Substitutions in a nanobody against a LytR/AlgR family response regulator

The target is a LytR/AlgR family response regulator transcription factor from Thermoanaerobacterium thermosaccharolyticum.

Target sequence: MIRAIIAEDEDSLRREISRKVMGISDVKVEYITNEGKDLLNAILKVKPELAILDIKLPEMTGLEVVKNIRDLLPNTEIIFITSYEEYIKDAVRLYAADYIIKPINYERLFNKKEI

Starting nanobody, numbered sequentially along the chain: QVQLQESGGGLVQAGGSLTLSCAVSGLTDSTRAVGWFRQAPGKEREFVAAISLIDDSTYYTDSVKGRFTISRDNAKNTVFLQMNSLKPEDTAVYYCAASEVRFFSDKIFEEEFNYWGQGTQVTVSS

Here is the predicted structure of the unmutated complex.
């Protein structure tokens, strides 16, 4: 059972991600949010196995959130979903499991064996 | 398995009141919230109200604030939606739903709910 958090500011995309992820039998979505400071508090409280995050979130960016938690929660897998290519190197430095450019390829999102 | 059964729907004149009930069974420690959604003909199902099973916090869509009240009984087996000052635009099938997810968004959507009742019709005549 993989406990997951979803963070996405845009309503229609958050609904799409939520629908897809909640349909996965081995995944339990514990928390859904639309802003970065709430996301930070939720990750620290829930200590999930998986966090699916946008880079651009109000209050605190997804990158800033991961920078704050990476050393505290090294086992949390991070997947960024974003329109922005310029943060790929930052995501690699933070040991993100994946960095997905919109529009979302859900096959890739659920297949960690990409090389 | 969480199961939900709505009751209390019916026909009511504009300005009237109606109380919907949702009998809830099979609650677990994972169940975080119970809420009401509604679907008018030809429209997307929309959020109406929710109550947290953790701290009893309540949430309402803007169009029902001040008119609708969500609550639950002392035994925590039934969730109520008290609907006052009903308008023809409140006409819809009302669904009870339960979620295992916590939310800190200002908008709540049906994709965030795991379990659904069959629905009860509310018709508000002008």
């Amino acid at each position: 059972m993989i406990r997951a958090i979803i963070a996405e500011d845009e309503d229609s995309l958050r609904r799409e991600i939520s629908r897809k992820v909640m349909g996965i039998s081995d995944v339990k979505v514990e928390y859904i949010t639309n802003e970065g400071k709430d996301l930070l508090n939720a990750i620290l409280k829930v200590k999930p196995e998986l966090a699916i995050l946008d880079i651009k979130l109000p209050e605190m960016t997804g990158l800033e959130v991961v920078k704050n938690i990476r050393d505290l929660l090294p086992n949390t897998e991070i997947i960024f979903i974003t329109s922005y290519e310029e943060y790929i190197k930052d995501a690699v430095r933070l040991y993100a499991a994946d960095y997905i450019i919109k529009p979302i390829n859900y096959e890739r999102l659920f297949n960690k064996k990409e090389i | 398995q969480v199961q939900l059964q709505e009751s209390g729907g019916g026909l009511v004149q504009a300005g009237g009141s109606l109380t919907l009930s949702c009998a809830v069974s099979g609650l677990t420690d994972s169940t975080r919230a119970v809420g009401w959604f509604r679907q008018a003909p030809g429209k997307e199902r929309e959020f109406v109200a929710a109550i947290s099973l953790i701290d009893d916090s309540t949430y309402y869509t803007d169009s029902v604030k001040g008119r609708f009240t969500i609550s639950r009984d002392n035994a925590k087996n039934t969730v109520f939606l008290q609907m006052n000052s009903l308008k023809p635009e409140d006409t819809a099938v009302y669904y009870c739903a339960a979620s295992e997810v916590r939310f800190f968004s200002d908008k709540i959507f049906e994709e965030e709910f795991n379990y659904w009742g069959q629905g009860t019709q509310v018709t508000v005549s002008s």

All structures and binding effects here are computed predictions, not laboratory measurements.

Step 1. Is isoleucine in place of the binder's Val34 a gain, a loss or neutral?

Result: Neutral, as predicted. Neither side chain at this CDR1 position keeps contact with the target. Binder Glu111 gains a salt bridge to target Arg19 without evident benefit, and the starting design remains the baseline.

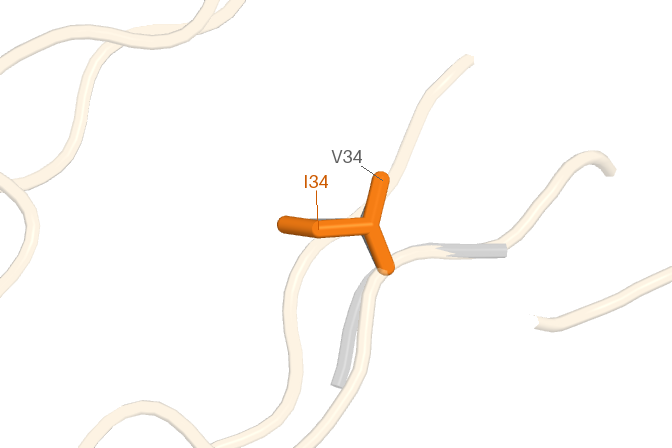
Isoleucine in place of Val34, with the old side chain gray and the new orange; target residues, blue in close-ups, are too distant to appear. Each close-up shows one of several predicted models, with close polar atoms joined by dashes; the text counts only contacts that most of the models share.

Step 2. Could serines in place of the binder's Ile54 and Glu112 boost affinity?

Result: Yes, predicted binding improves, and both join the baseline. Position 54, in CDR2, has no steady contact either way. In CDR3, Glu112 lies against target Ile32, whereas serine only grazes Ile32 and Met22. The pose shifts: binder Phe104 reaches target Ala42 and Lys45, while binder Val101 leaves Met22 and Ile32. Removing a charge from a hydrophobic patch may help, but neither substitution is isolated.

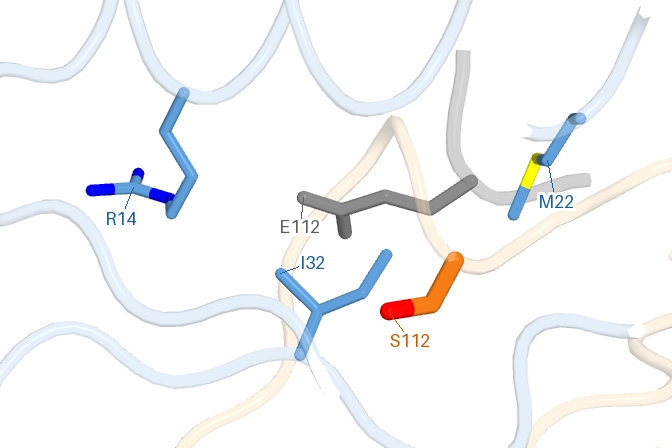
Serine in place of Glu112, with target Arg14, Met22 and Ile32.

Step 3. True or false: arginine in place of the binder's Ser112 would outperform the baseline?

Result: False, it is predicted to underperform, so serine stays. Arginine rests against target Tyr31 and Ile32 and hydrogen bonds to the Ile32 backbone. Despite the added contact, a long, charged side chain may fit poorly here.

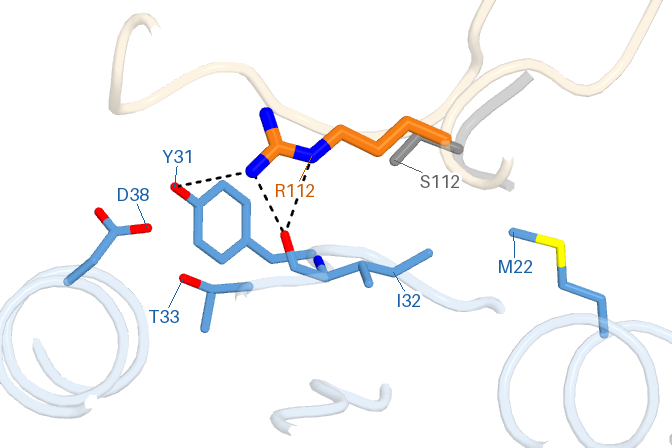
Arginine in place of Ser112, with target Met22, Tyr31, Ile32, Thr33 and Asp38.

Step 4. With glutamate in place of its Asn114, is the binder tighter or looser?

Result: Neither; predicted affinity about matches the baseline, which stands. This CDR3 residue goes from brushing target Met22 to lying against it, apparently to little effect.

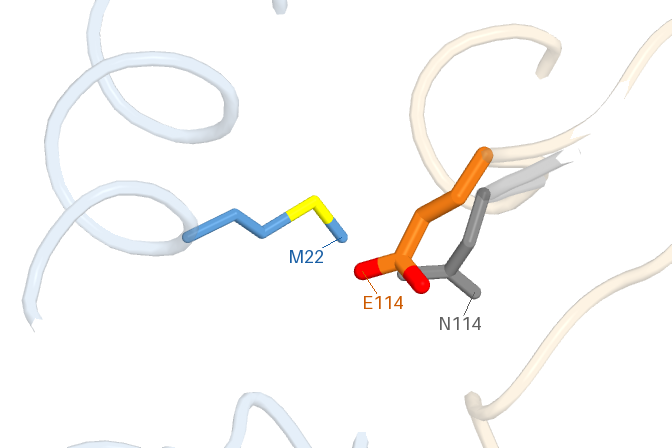
Glutamate in place of Asn114, with target Met22.

Step 5. Would arginine in place of the binder's Val101, with leucine in place of Ser112, be a gain or a loss?

Result: A large predicted loss, and both are dropped. Val101, in CDR3, normally sits against Val29 and Tyr31 on a target strand, but this variant cannot be placed with confidence. Charge on that nonpolar surface or bulk at 112 could be responsible.

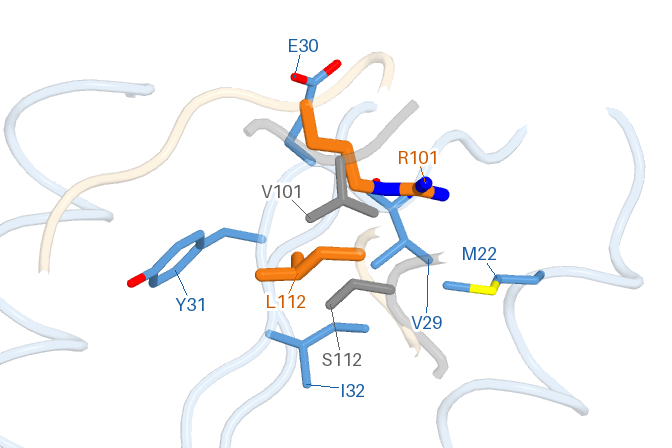
Arginine in place of Val101 and leucine in place of Ser112, with target Met22, Val29, Glu30, Tyr31 and Ile32.

Step 6. Are arginine in place of the binder's Ser52 and glutamine in place of Arg102 together a gain, a loss or neutral?

Result: A predicted gain, and both enter the baseline. Position 52, in CDR2, makes no lasting contact before or after. In CDR3, Gln102 preserves the backbone hydrogen bond with target Glu30 and nestles against that residue, where arginine touched Val46. A shorter, neutral side chain may suit this spot, though the credit cannot be divided.

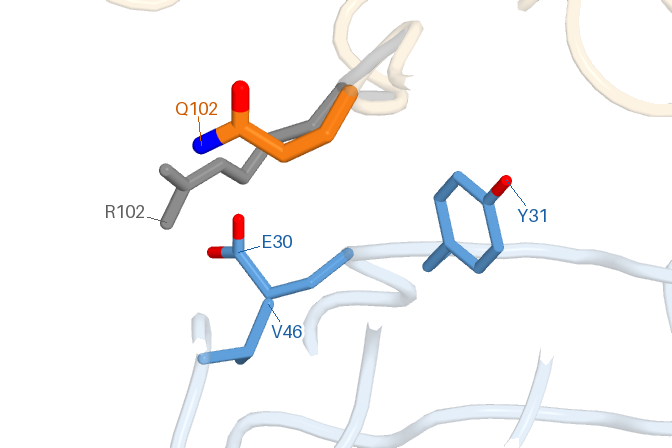
Glutamine in place of Arg102, with target Glu30, Tyr31 and Val46.

Step 7. Could histidine in place of the binder's Ser112 strengthen binding?

Result: No, predicted binding falls sharply, and serine stays. Where serine barely meets target Ile32, histidine presses against it and hydrogen bonds to its backbone. As with arginine, the extra bulk seems to cost more than the bond returns.

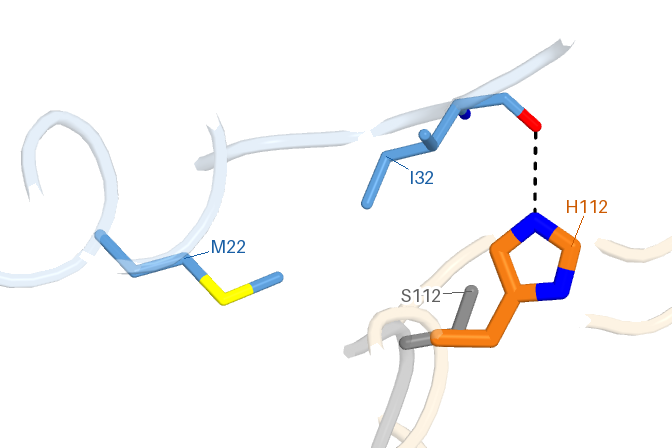
Histidine in place of Ser112, with target Met22 and Ile32.

Step 8. True or false: lysine in place of the binder's Ser57, with proline in place of Gln102, would beat the baseline?

Result: False, it is predicted to do far worse, and the pair is discarded. No reliable pose emerges. Ser57, in CDR2, has no steady target contact, whereas Gln102 pairs backbone to backbone with target Glu30. Proline lacks an amide hydrogen and restricts the backbone, so it plausibly disrupts that pairing.

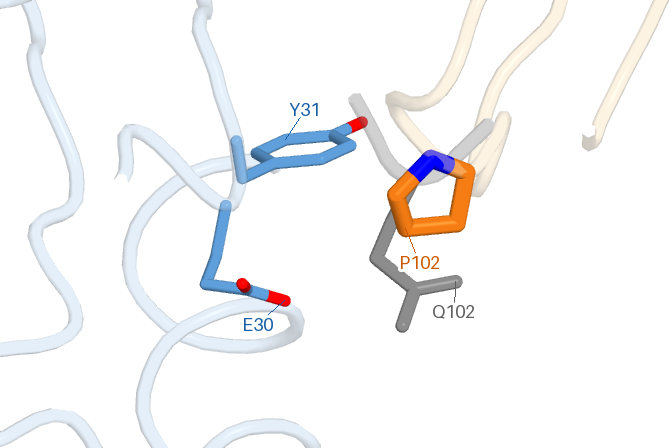
Proline in place of Gln102, with target Glu30 and Tyr31.

Step 9. Is the binder tighter or looser with tyrosine in place of its Phe104 and aspartate in place of Ser105?

Result: Looser, by prediction, so neither CDR3 substitution is kept. Phe104 lies among target Tyr31, Ala42, Lys45 and Val46, and tyrosine loses Val46. Ser105 skims target Tyr31 and Asp38, while aspartate brings a like charge close to Asp38. Either the added hydroxyl or the repulsion might hurt.

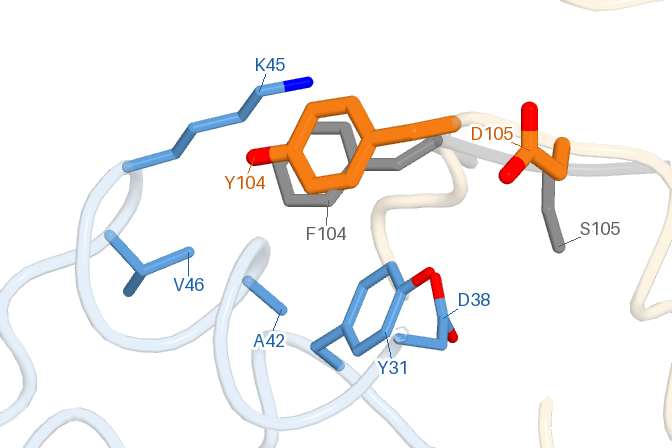
Tyrosine in place of Phe104 and aspartate in place of Ser105, with target Tyr31, Asp38, Ala42, Lys45 and Val46.

Step 10. Would tyrosine in place of the binder's Phe109, with aspartate in place of Asn114, help or hurt?

Result: It hurts greatly in the prediction, and the baseline holds. Like Phe109 in CDR3, tyrosine rests on target Arg14, Ile32, Thr33 and Asn34, and it adds hydrogen bonding to Asn34. Position 114 still only brushes target Met22. These contacts do not explain the loss.

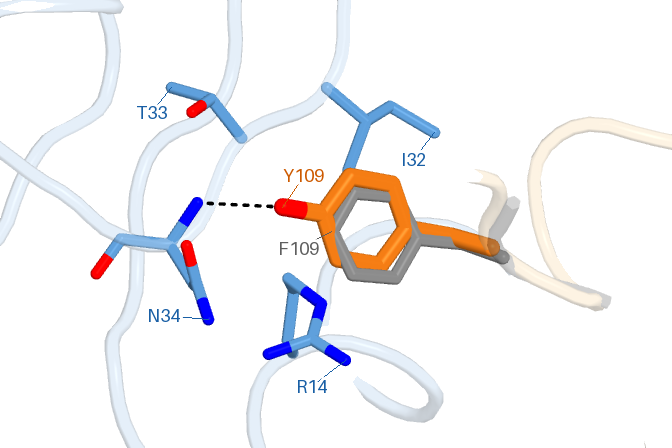
Tyrosine in place of Phe109, with target Arg14, Ile32, Thr33 and Asn34.

Step 11. Are methionine in place of the binder's Phe104 and proline in place of Ser105 a gain, a loss or neutral?

Result: A predicted loss; neither is retained. Methionine leaves the ring's site around target Tyr31 and Ala42 for the acidic Glu35 and Asp38, and proline loses serine's light contacts. Vacating that site may be costly, though proline could also reshape the loop.

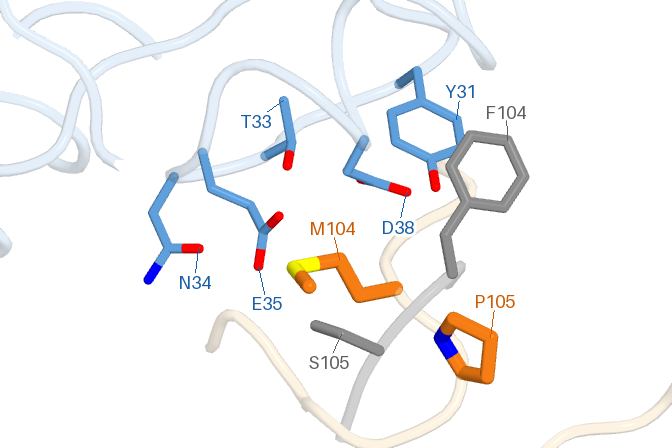
Methionine in place of Phe104 and proline in place of Ser105, with the old binder laid onto the new pose and target Tyr31, Thr33, Asn34, Glu35 and Asp38.

Step 12. Could threonine in place of the binder's Ser30, with glutamate in place of Phe109, raise affinity?

Result: No, predicted affinity drops steeply, and both are rejected. The variant has no dependable pose. Ser30, in CDR1, only grazes target Lys28, so trading the well-packed ring at 109 for a charge is the likelier, though unproven, cause.

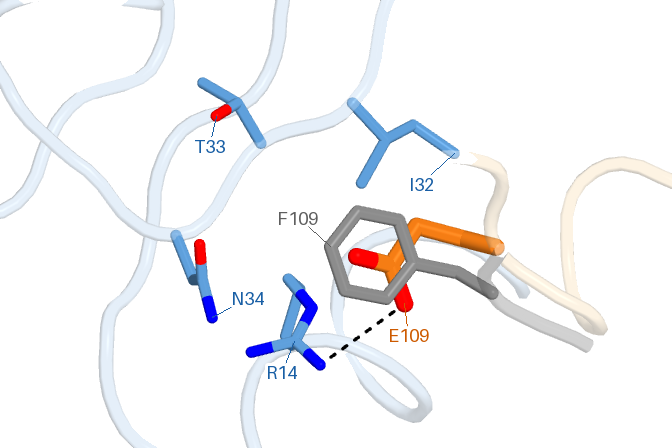
Glutamate in place of Phe109, with target Arg14, Ile32, Thr33 and Asn34.

Step 13. True or false: leucine in place of the binder's Phe104, with tyrosine in place of Phe109, would surpass the baseline?

Result: False, it is expected to bind less well, so both phenylalanines remain. Leucine keeps target Tyr31 and Ala42 but loses Lys45 and Val46, perhaps filling the site less fully. Tyr109 again hydrogen bonds to target Asn34, and its own effect is not separated.

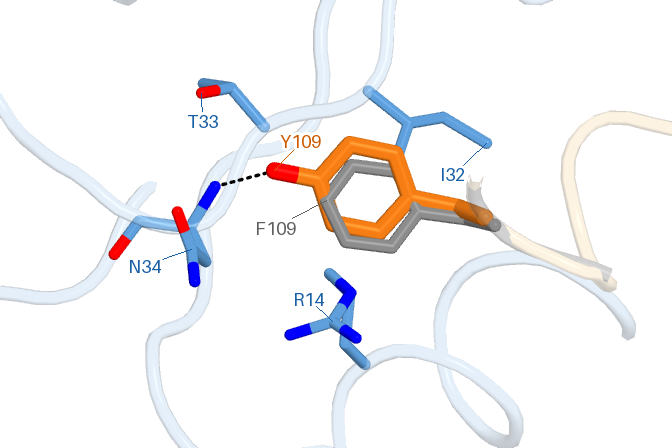
Tyrosine in place of Phe109, with target Arg14, Ile32, Thr33 and Asn34.

Step 14. On the current baseline, does isoleucine in place of the binder's Val34 make binding tighter or looser?

Result: Neither; predicted affinity is about level, and valine stays. The position still has no steady target contact, so an extra methylene presumably matters little.

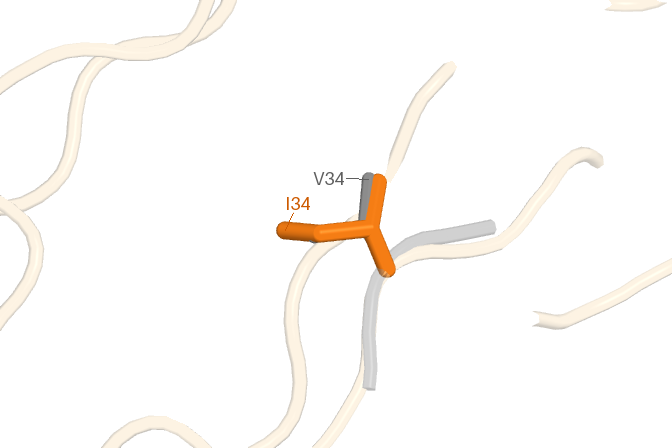
Isoleucine in place of Val34, with no target residue near enough to draw.

Step 15. Would isoleucine in place of the binder's Val101, with tyrosine in place of Phe109, be a gain or a loss?

Result: A large predicted loss, leaving the baseline unchanged. Isoleucine extends valine's contact with target Tyr31 to Met22, Val29 and Ile32. Tyr109 bonds to target Asn34 but loses Ile32, and binder Gln102 stops resting against target Glu30. The larger residues may unsettle the loop's fit.

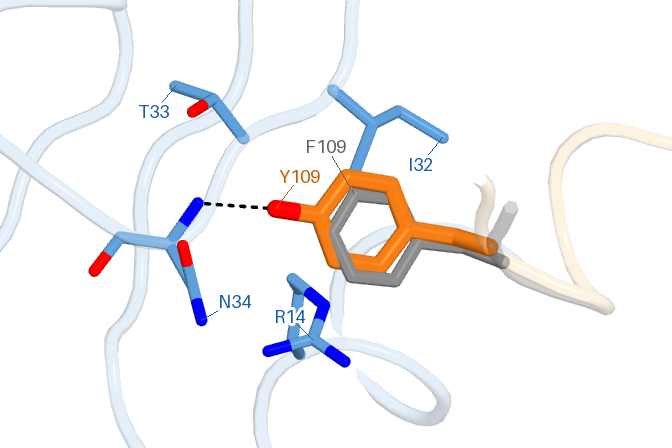
Tyrosine in place of Phe109, with target Arg14, Ile32, Thr33 and Asn34.

Step 16. Is methionine in place of the binder's Phe109 a gain, a loss or neutral?

Result: A large predicted loss, so phenylalanine stays. Methionine still reaches target Arg14, Ile32 and Asn34, but not Thr33. This lone substitution suggests that hydrophobicity is not enough, and that the flat, rigid ring matters.

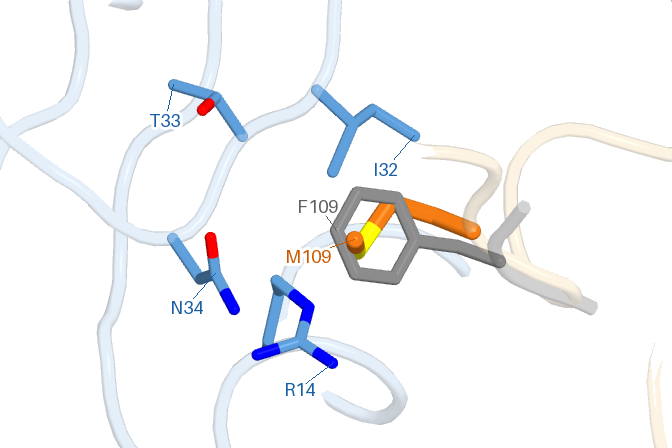
Methionine in place of Phe109, with target Arg14, Ile32, Thr33 and Asn34.

Step 17. Could alanine in place of the binder's Ser112 improve binding?

Result: No, predicted binding stays about level, and serine is kept. Both side chains just skim target Met22 and Ile32, suggesting that small size matters more than the hydroxyl.

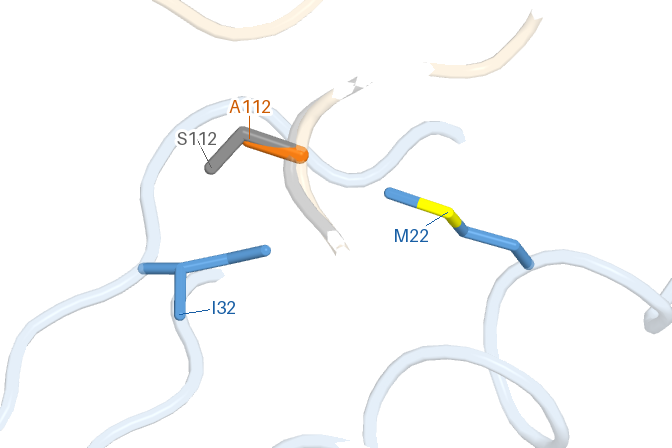
Alanine in place of Ser112, with target Met22 and Ile32.

Step 18. True or false: lysine in place of the binder's Ser57, on its own, would outperform the baseline?

Result: True, it is predicted to do better and becomes the baseline. Neither residue steadily touches the target, and although binder Glu111 gains contact with target Ile32, so it does in some losing variants. The contacts leave the gain unexplained, but it points to proline as the problem in step 8.

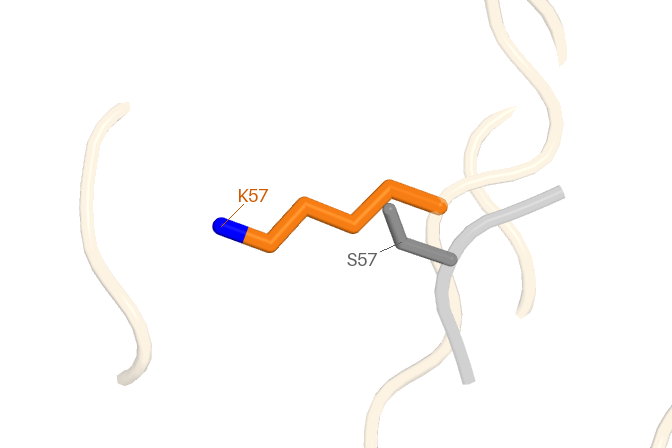
Lysine in place of Ser57, with no target residue near enough to draw.

The best design carries Arg52, Ser54, Lys57, Gln102 and Ser112. It is predicted to bind far better than the start, with moderate confidence in its interface.

Final sequence: QVQLQESGGGLVQAGGSLTLSCAVSGLTDSTRAVGWFRQAPGKEREFVAAIRLSDDKTYYTDSVKGRFTISRDNAKNTVFLQMNSLKPEDTAVYYCAASEVQFFSDKIFEESFNYWGQGTQVTVSS

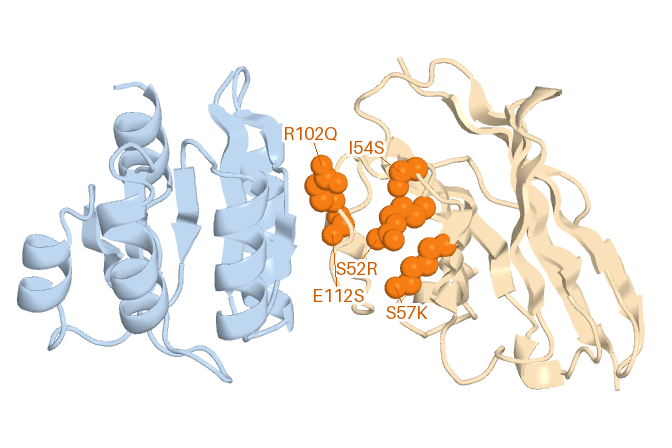
The final complex, with the target pale blue, the binder pale orange and side chains that differ from the start as orange spheres.

The predictions favor a binder whose CDR3 lies along the target stretch from Lys28 to Glu35. They prefer phenylalanine at binder position 109, against target Arg14, Ile32, Thr33 and Asn34, and, on evidence from paired substitutions, at 104, against Tyr31, Ala42, Lys45 and Val46. Compact, nonpolar Val101 covers target Val29 to Tyr31, Gln102 bonds through its backbone to target Glu30, and position 112 is best kept small, as serine or alanine. Binder Arg32, Lys107 and Glu111 form salt bridges with target Glu30, Glu35 and Arg14 respectively. Lysine at 57 is favored without a direct contact.

The predictions argue against bulk at 112, proline at 102, replacing either phenylalanine and, less certainly, charge at 101 or an acid beside target Asp38. Added contacts or hydrogen bonds alone do not signal better predicted binding.